# A nanobody against a BACON domain, one side chain at a time

The surface this nanobody covered on its target, a BACON domain-containing protein from Bacteroides, was a mix of strands and loops. The strands presented tryptophan and tyrosine rings beside glycines, whose lack of a side chain lets a partner approach the backbone. The loops added a phenylalanine and a scattering of polar and charged groups.

Target sequence: MTYLKYILLTLITCLALSSCSNEDESVNYKPEPSPFSVKVNENTTVGAAATQITATITAGTDGWWIDVPTGSWCGFNAAVTSYTIYGSGNKTITIYIAANKTGESRTQTVTFHPTFGLAPVTVTIIQGA

Starting nanobody (VHH): EVQLVESGGGLVQTGDSLRLSCAASGSLSDAFLIAWFRQAPGKQRELVARVIRGESPIYADFAKVRFTISRDTAKQTVYLQMSSLRPEDTAVYYCAVLLNKRMYWGQGTQVTVSS

Predicted structure:
Amino acid sequence: MTYLKYILLTLITCLALSSCSNEDESVNYKPEPSPFSVKVNENTTVGAAATQITATITAGTDGWWIDVPTGSWCGFNAAVTSYTIYGSGNKTITIYIAANKTGESRTQTVTFHPTFGLAPVTVTIIQGA
Amino acid sequence: EVQLVESGGGLVQTGDSLRLSCAASGSLSDAFLIAWFRQAPGKQRELVARVIRGESPIYADFAKVRFTISRDTAKQTVYLQMSSLRPEDTAVYYCAVLLNKRMYWGQGTQVTVSS
């Protein structure tokens, strides 16, 4: 009886604290911020020929990854067969763009994912016919 | 899907050492990030240590000298070796892993350091 009273009090205290911490974010991180930003260094509207653009990531010391849908005409190697890359910190990366042989303008979103609960950044590439 | 289970916490004295373990239910071979966080009552969760694949570990200032993150890839286990423990290290310690574009968290293990 007595130890159950202490167990219940402990559990209630833990649940009450958890219940009172109803924040919108999934995880709150340390006060030292790790801001995440992406700057594309070239025009994101490109012509039909195969080309490449670069983007500079600012992430402090934090990790990140970048992806496009598998099989996209944008990728992270010259052959356009790499659809996800991982990295960390401040880096400039290359997005390779395959030639557009479809005869129509096309659009691809590239998503830059920070870690630790920050919001993703998207870049939209438009490739002419 | 991966589950993480921390263990090795407990009540210790100031100056003691303690090794926390984090056992994964699946392979960590492709994990991009492995980390330990801690949360003291009434405080925000804070990074203790992290390792990004292919890079040296990074530690919070309070941990740089006293704590070591490591892993055993054969056992799918992450470790936090803590030495020279202080009362301010009292917290719930959480293991975290970024795998397959998803962050997984353990349920935490309590470390209490008495003066």

All structures here were computer models, and every effect on binding was predicted from them, not measured. Residues are numbered sequentially along each chain, without an antibody numbering scheme.

In the starting model, each of the nanobody's binding loops, or CDRs, reached the target. In CDR1, Phe32 lay against the target's Gly63, Tyr86 and Gly87, and Leu33 against its Phe116. In CDR2, Arg50 hydrogen-bonded to target Thr61, while Ile52 and Glu55 met target Ser88. In CDR3, Leu98 and Lys101 rested on target Trp65. The framework also contributed, reaching the target's Val27, Tyr29, Lys30 and Phe116.

At each step, a script chose replacements and applied them to the working design, the best one so far.

## Around the target's aromatic rings

Step 1 was L33F+L98I, and the variant was predicted to be a worse binder than the working design. The binder's Leu33 had rested on target Phe116, and its Leu98 on target Trp65. Both replacements stayed hydrophobic but changed shape, one adding a ring and the other branching closer to the backbone. Either could have spoiled the fit, but the variant had no reliable pose to inspect, and it was dropped.

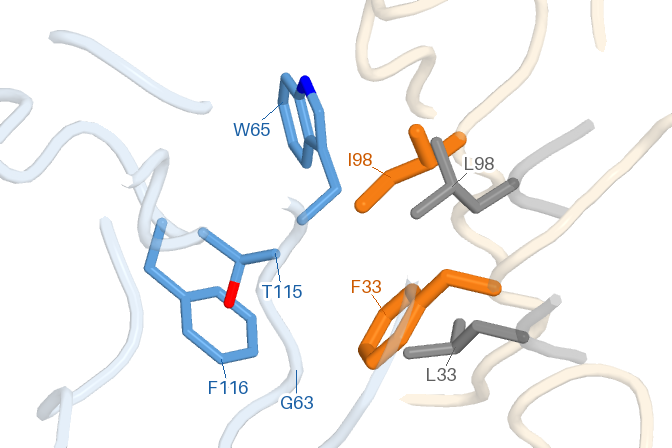
L33F+L98I near target Trp65 and Phe116, with old side chains in gray, new ones in orange and target residues in blue. Only one of the repeated predictions is pictured each time, with dashes for its possible hydrogen bonds; the text goes by what most predictions agree on, which may be fewer bonds.

Step 2 set F32T+I52N+K101M against the working design, and its computed binding was far inferior. Threonine removed the ring that had covered target Gly63, Tyr86 and Gly87, and asparagine replaced a hydrophobic contact with target Ser88. Methionine could not reproduce the lysine's salt bridge to target Asp67 or its hydrogen bond to target Thr84. The variant could not be placed with confidence, and these possible causes remained entangled. The starting design stayed.

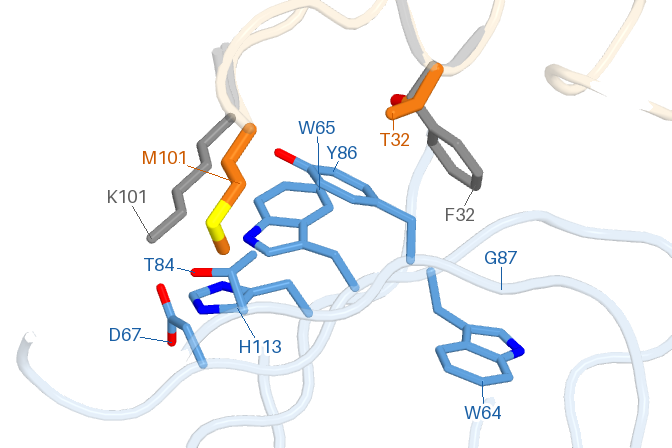
F32T+K101M, laid onto the earlier design's pose, near target Trp65, Asp67, Thr84 and Tyr86.

## CDR2 and its neighbours

In step 3, I52Y+R53I was expected to strengthen the complex, and it became the working design. Where the binder's Ile52 had leaned on target Ser88, Tyr52 lay against target Asp62, Gly63 and Thr115, hydrogen-bonding to the Gly63 backbone and to Thr115. The pose shifted: binder Phe32 also reached target Thr115, and a backbone hydrogen bond with target Lys30 passed from binder Arg45 to Leu47. A broad ring spanning this surface was the likeliest explanation. Binder position 53 had no consistent contact before or after, although an indirect contribution remained possible.

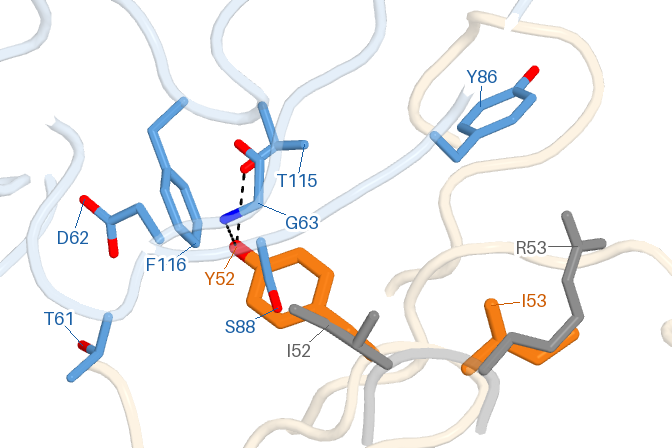
I52Y+R53I with target Asp62, Gly63, Ser88 and Thr115.

Step 4 tried F32Y+R102Y+Y104G, and the predicted verdict was a badly impaired binder. The binder's Phe32 had touched target Gly63, Trp64, Tyr86, Gly87 and Thr115, but in the shifted pose Tyr32 kept only Tyr86. Binder Leu47 also lost its backbone bond to target Lys30. The added hydroxyl may have been hard to accommodate so near the target's backbone. Neither CDR3 position made a lasting contact, though glycine could have loosened that loop. None of the replacements was kept.

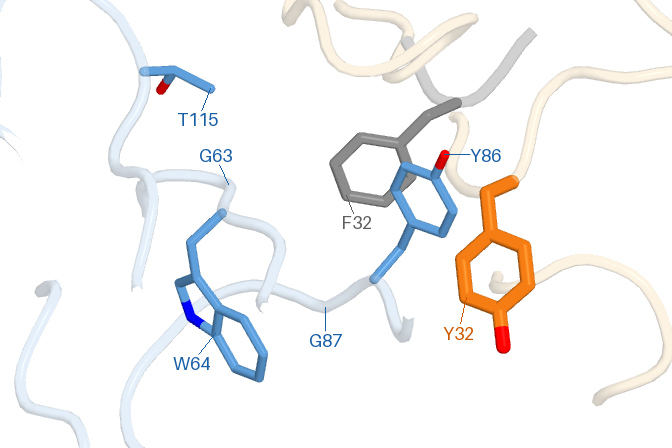
F32Y with target Gly63, Trp64, Tyr86, Gly87 and Thr115.

Step 5, R50L, was predicted to bind worse than the working design. The binder's Arg50 had hydrogen-bonded to target Thr61, formed a salt bridge with target Asp62 and leaned on target Phe116. Leucine retained only the Phe116 contact. As the nanobody moved, its Phe37 left target Tyr29 and its Leu47 lost the bond to target Lys30. A short aliphatic side chain apparently offered too little in exchange, so arginine stayed.

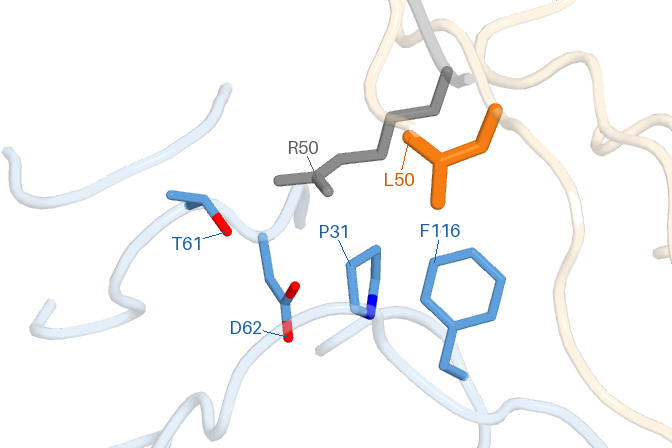
R50L with target Thr61, Asp62 and Phe116.

In step 6, the computed effect of Y52N on binding was strongly negative. The binder's Tyr52 had covered target Asp62, Gly63 and Thr115, whereas the asparagine variant found no dependable pose and was discarded. Asparagine can form hydrogen bonds but offers much less surface, so this single replacement suggested that the ring's packing mattered.

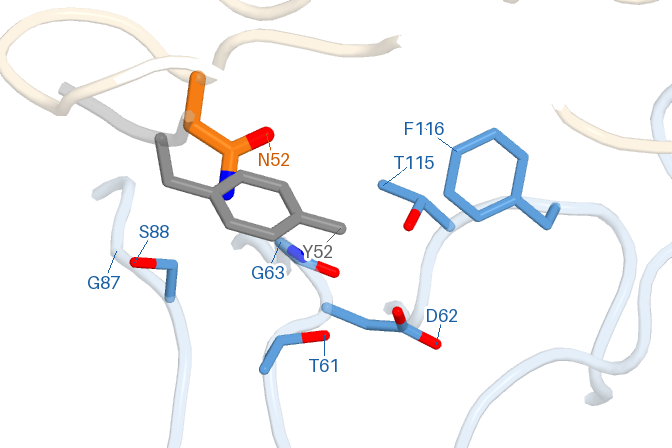
Y52N with target Asp62, Gly63 and Thr115.

Step 7 brought E55D+L98Y, modelled as a far worse binder than the working design. Aspartate shortened the side chain that had hydrogen-bonded to target Ser88, and tyrosine put a large ring where leucine had fitted against target Trp65. Crowding at the tryptophan was plausible, but without a trustworthy pose neither replacement could be singled out. Both were dropped.

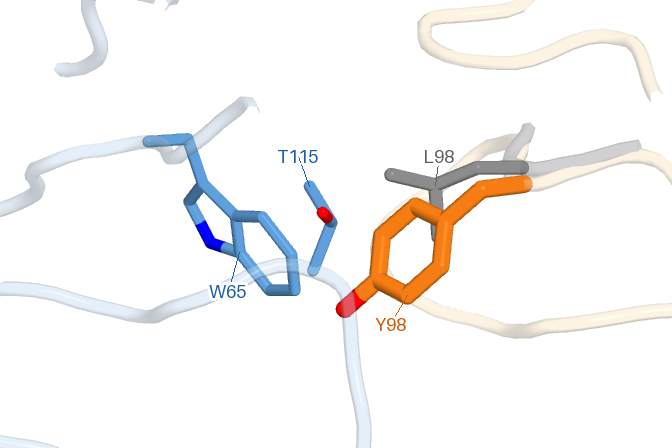
L98Y, laid onto the earlier design's pose, with target Trp65 and Thr115.

When step 8 compared R50Y with the working design, its predicted binding was superior, and it was carried forward. Tyrosine gave up the arginine's polar bonds to target Thr61 and Asp62 while staying on target Phe116. In the new pose, binder Leu47 traded its backbone bond with target Lys30 for packing against Lys30 and Phe116, and binder Tyr52 reached Phe116 too. Leucine at position 50 had lost the same polar bonds without these gains, which suggested that the benefit lay in enclosing the target's phenylalanine more fully.

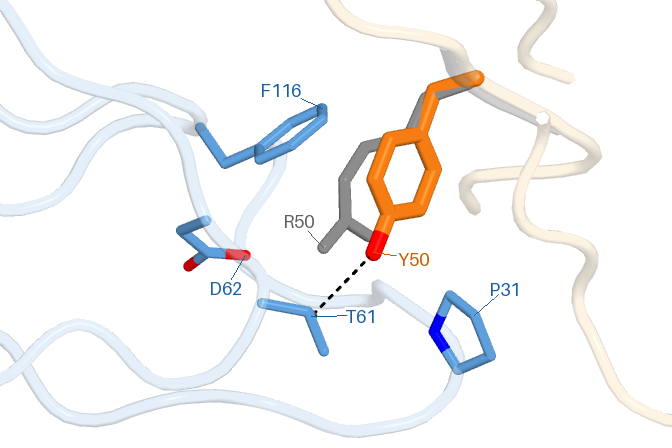
R50Y, with the old binder laid onto the new pose, near target Thr61, Asp62 and Phe116.

## CDR1 and CDR3 along the strands

In step 9, Y59F+L98V+Y104L was expected to weaken the complex greatly. The pose moved, but binder Val98 still touched target Trp65 as leucine had, and binder positions 59 and 104 had no stable contact in either form. The contacts did not explain so large a loss. The variant was set aside.

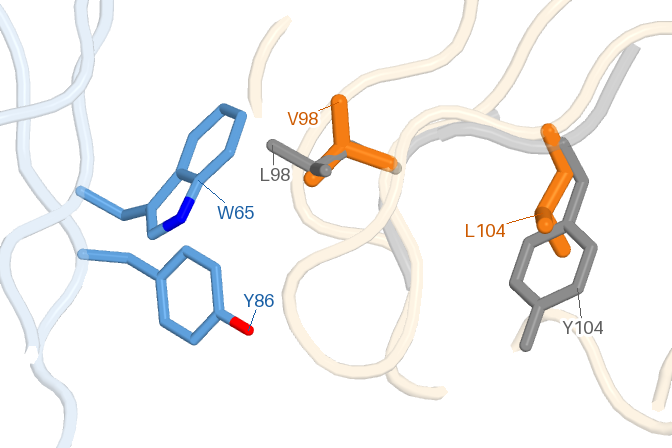
L98V+Y104L, with the old binder laid onto the new pose, near target Trp65 and Tyr86.

For step 10, F32L+L33V+Y50H, the computed verdict was a severely impaired binder. The binder's Phe32 had covered target Gly63, Trp64 and Tyr86, while its Leu33 and Tyr50 had shared target Phe116. Each replacement was smaller, so packing may have thinned at both patches together. No convincing pose emerged, and the working design stood.

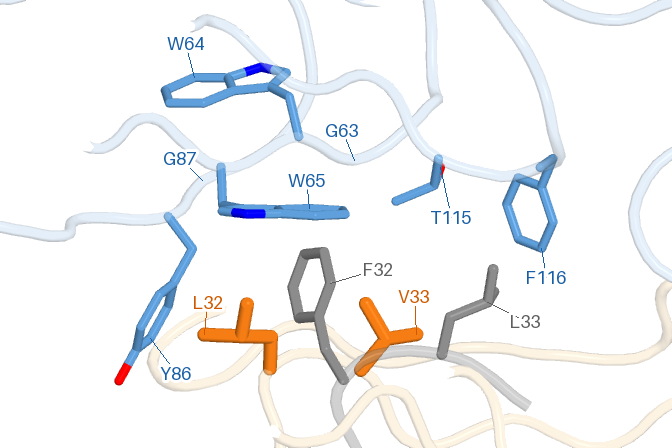
F32L+L33V with target Gly63, Trp64, Tyr86 and Phe116.

Step 11, N100I, was predicted to bind far worse than the working design. The binder's Asn100, in CDR3, had only grazed target Tyr86, and isoleucine did the same. The pose shifted, and binder Lys101 even gained a backbone hydrogen bond to that tyrosine. These contacts gave no reason for the decline, though asparagine may have supported the loop's shape. It was retained.

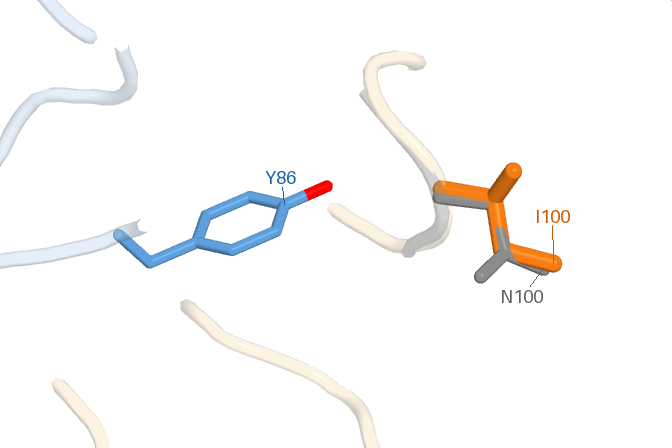
N100I, with the old binder laid onto the new pose, beside target Tyr86.

In step 12, F32N+Y50E+E55Q had a large negative effect on modelled binding. The binder rings that had met target Gly63, Trp64, Tyr86 and Phe116 gave way to polar or charged groups, which are costly to take out of water. The glutamate that had bonded to target Ser88 also lost its charge. With no credible pose, the blame could not be divided, and the variant was dropped.

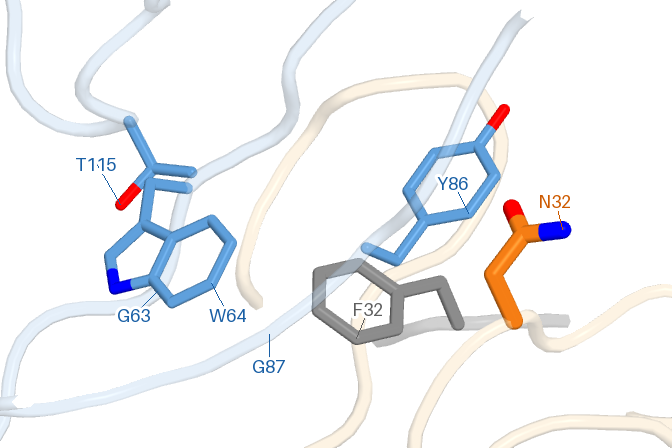
F32N with target Gly63, Trp64 and Tyr86.

## Beside the target's Thr61

Step 13 introduced Y52F+E55T+I58R, which was predicted to be a better binder and became the working design. The binder's Phe52 kept the tyrosine's packing on target Asp62, Gly63, Thr115 and Phe116 without its hydrogen bonds. Binder Thr55 merely brushed target Ser88, where glutamate had made a hydrogen bond. Meanwhile, the long Arg58 of the binder settled against target Thr61, which isoleucine had scarcely reached. No single replacement could claim the gain, but the lost hydrogen bonds appeared dispensable in this combination.

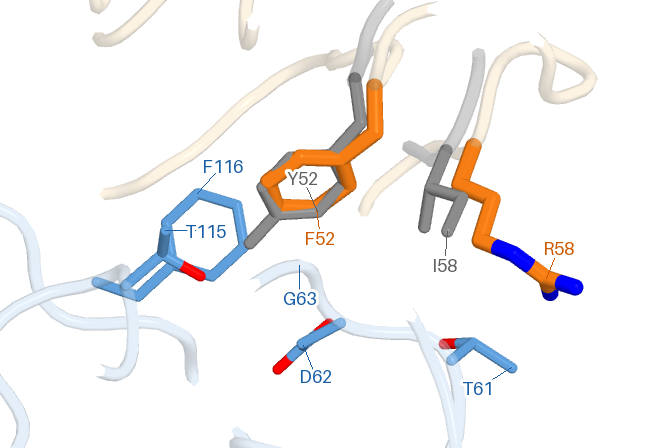
Y52F+I58R with target Thr61, Asp62, Gly63, Thr115 and Phe116.

Step 14 set Y50D+R58K against the working design, and computed binding was about the same. The binder's Tyr50 had by now both packed against and hydrogen-bonded to target Lys30, besides touching target Phe116. Aspartate kept only the Phe116 contact. Binder Lys58 stayed on target Thr61 and added a bond to its backbone, but sat near the like charge of target Lys30. Binder Leu47 lost a backbone bond it had formed with target Tyr29. Gains and losses may have cancelled, and a ring at position 50 was evidently not essential in this pairing. The working design kept Tyr50 and Arg58.

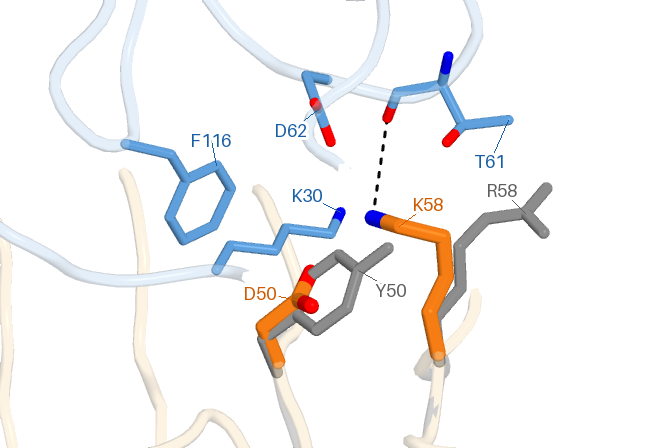
Y50D+R58K, with the old binder laid onto the new pose, near target Lys30, Thr61 and Phe116.

## Around the target's Phe116 and Trp65

In step 15, L33F, this time alone, was expected to weaken the complex substantially. Phenylalanine touched target Phe116 just as leucine had. Elsewhere, binder Lys101 gained packing on target Asp67, and binder Leu47 lost its backbone bond to target Tyr29. The extra bulk may have disturbed how the nanobody sat, although these modest changes did not fully account for the loss. Leucine stayed.

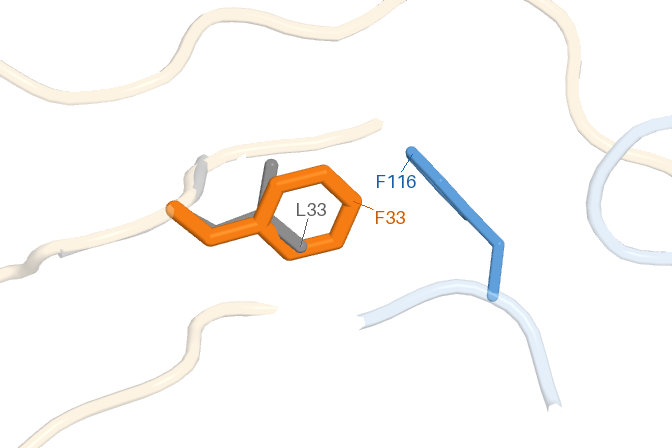
L33F, with the old binder laid onto the new pose, beside target Phe116.

Step 16 tested K101H, and the prediction was a heavily impaired binder. The binder's Lys101 had lain along target Trp65 and Thr84, hydrogen-bonding to Thr84 and forming a salt bridge with target Asp67. Histidine preserved the packing and added contact and a hydrogen bond with target Tyr86, but lost the original polar links. Being shorter and mostly uncharged, it probably could not satisfy the aspartate, and it was not kept.

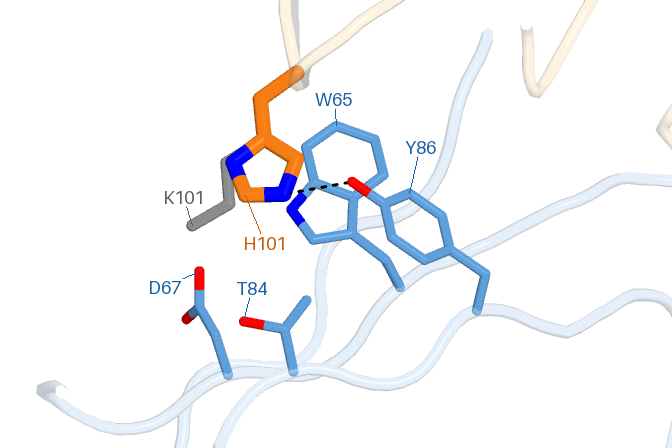
K101H, with the old binder laid onto the new pose, near target Trp65, Asp67, Thr84 and Tyr86.

Step 17, F52V+I53R, was computed to bind far worse than the working design. Valine removed the ring spanning target Asp62, Gly63, Thr115 and Phe116, while arginine returned to a binder position with no regular contact. The variant could not be reliably positioned and was discarded. Loss of the ring was the likelier cause, in line with Y52N, though this step did not isolate it.

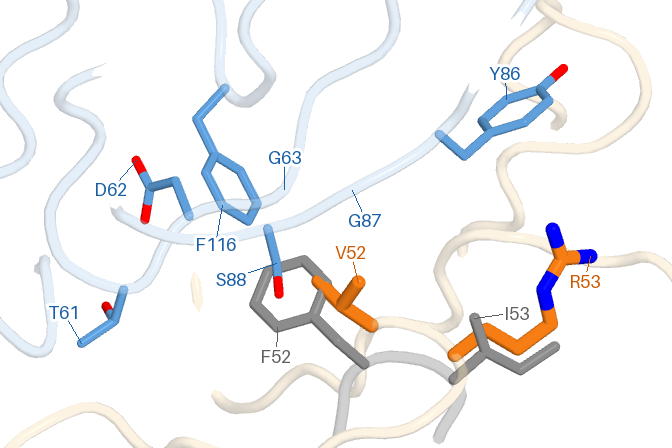
F52V+I53R with target Asp62, Gly63, Ser88 and Phe116.

## The whole interface

The best design overall came from step 13 and was predicted to bind far better than the starting nanobody. It carried R50Y+I52F+R53I+E55T+I58R, all in CDR2, and its interface was modelled with confidence.

Final sequence: EVQLVESGGGLVQTGDSLRLSCAASGSLSDAFLIAWFRQAPGKQRELVAYVFIGTSPRYADFAKVRFTISRDTAKQTVYLQMSSLRPEDTAVYYCAVLLNKRMYWGQGTQVTVSS

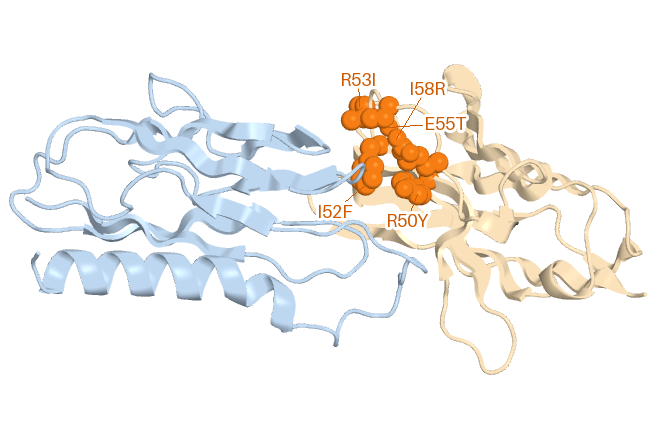
The final complex, with the target in pale blue, the binder in pale orange and side chains that differ from the start as orange spheres.

The predictions favored an aromatic ring at binder position 52, spread across target Asp62, Gly63, Thr115 and Phe116. Both tyrosine and phenylalanine served, while variants with asparagine or valine fared badly. They also favored surrounding target Phe116 with the binder's Leu33, Leu47 and Tyr50. Position 33 preferred leucine to the bulkier phenylalanine. Position 50 was more flexible: tyrosine beat arginine and leucine fell short of it, but aspartate paired with Lys58 held level with the best design. Both of those top designs had a long, positively charged side chain at position 58 reaching target Thr61.

Along the strands, the predictions favored the original binder residues: Phe32 over target Gly63, Trp64 and Tyr86, Leu98 on target Trp65, and Lys101 with the length and charge to pair with target Asp67. Every variant altering position 32 or 98 lost ground, though always alongside other replacements. Finally, the models argued against treating a lightly contacting CDR3 residue as free to change, since replacing the binder's Asn100 with isoleucine was enough to lower predicted binding sharply.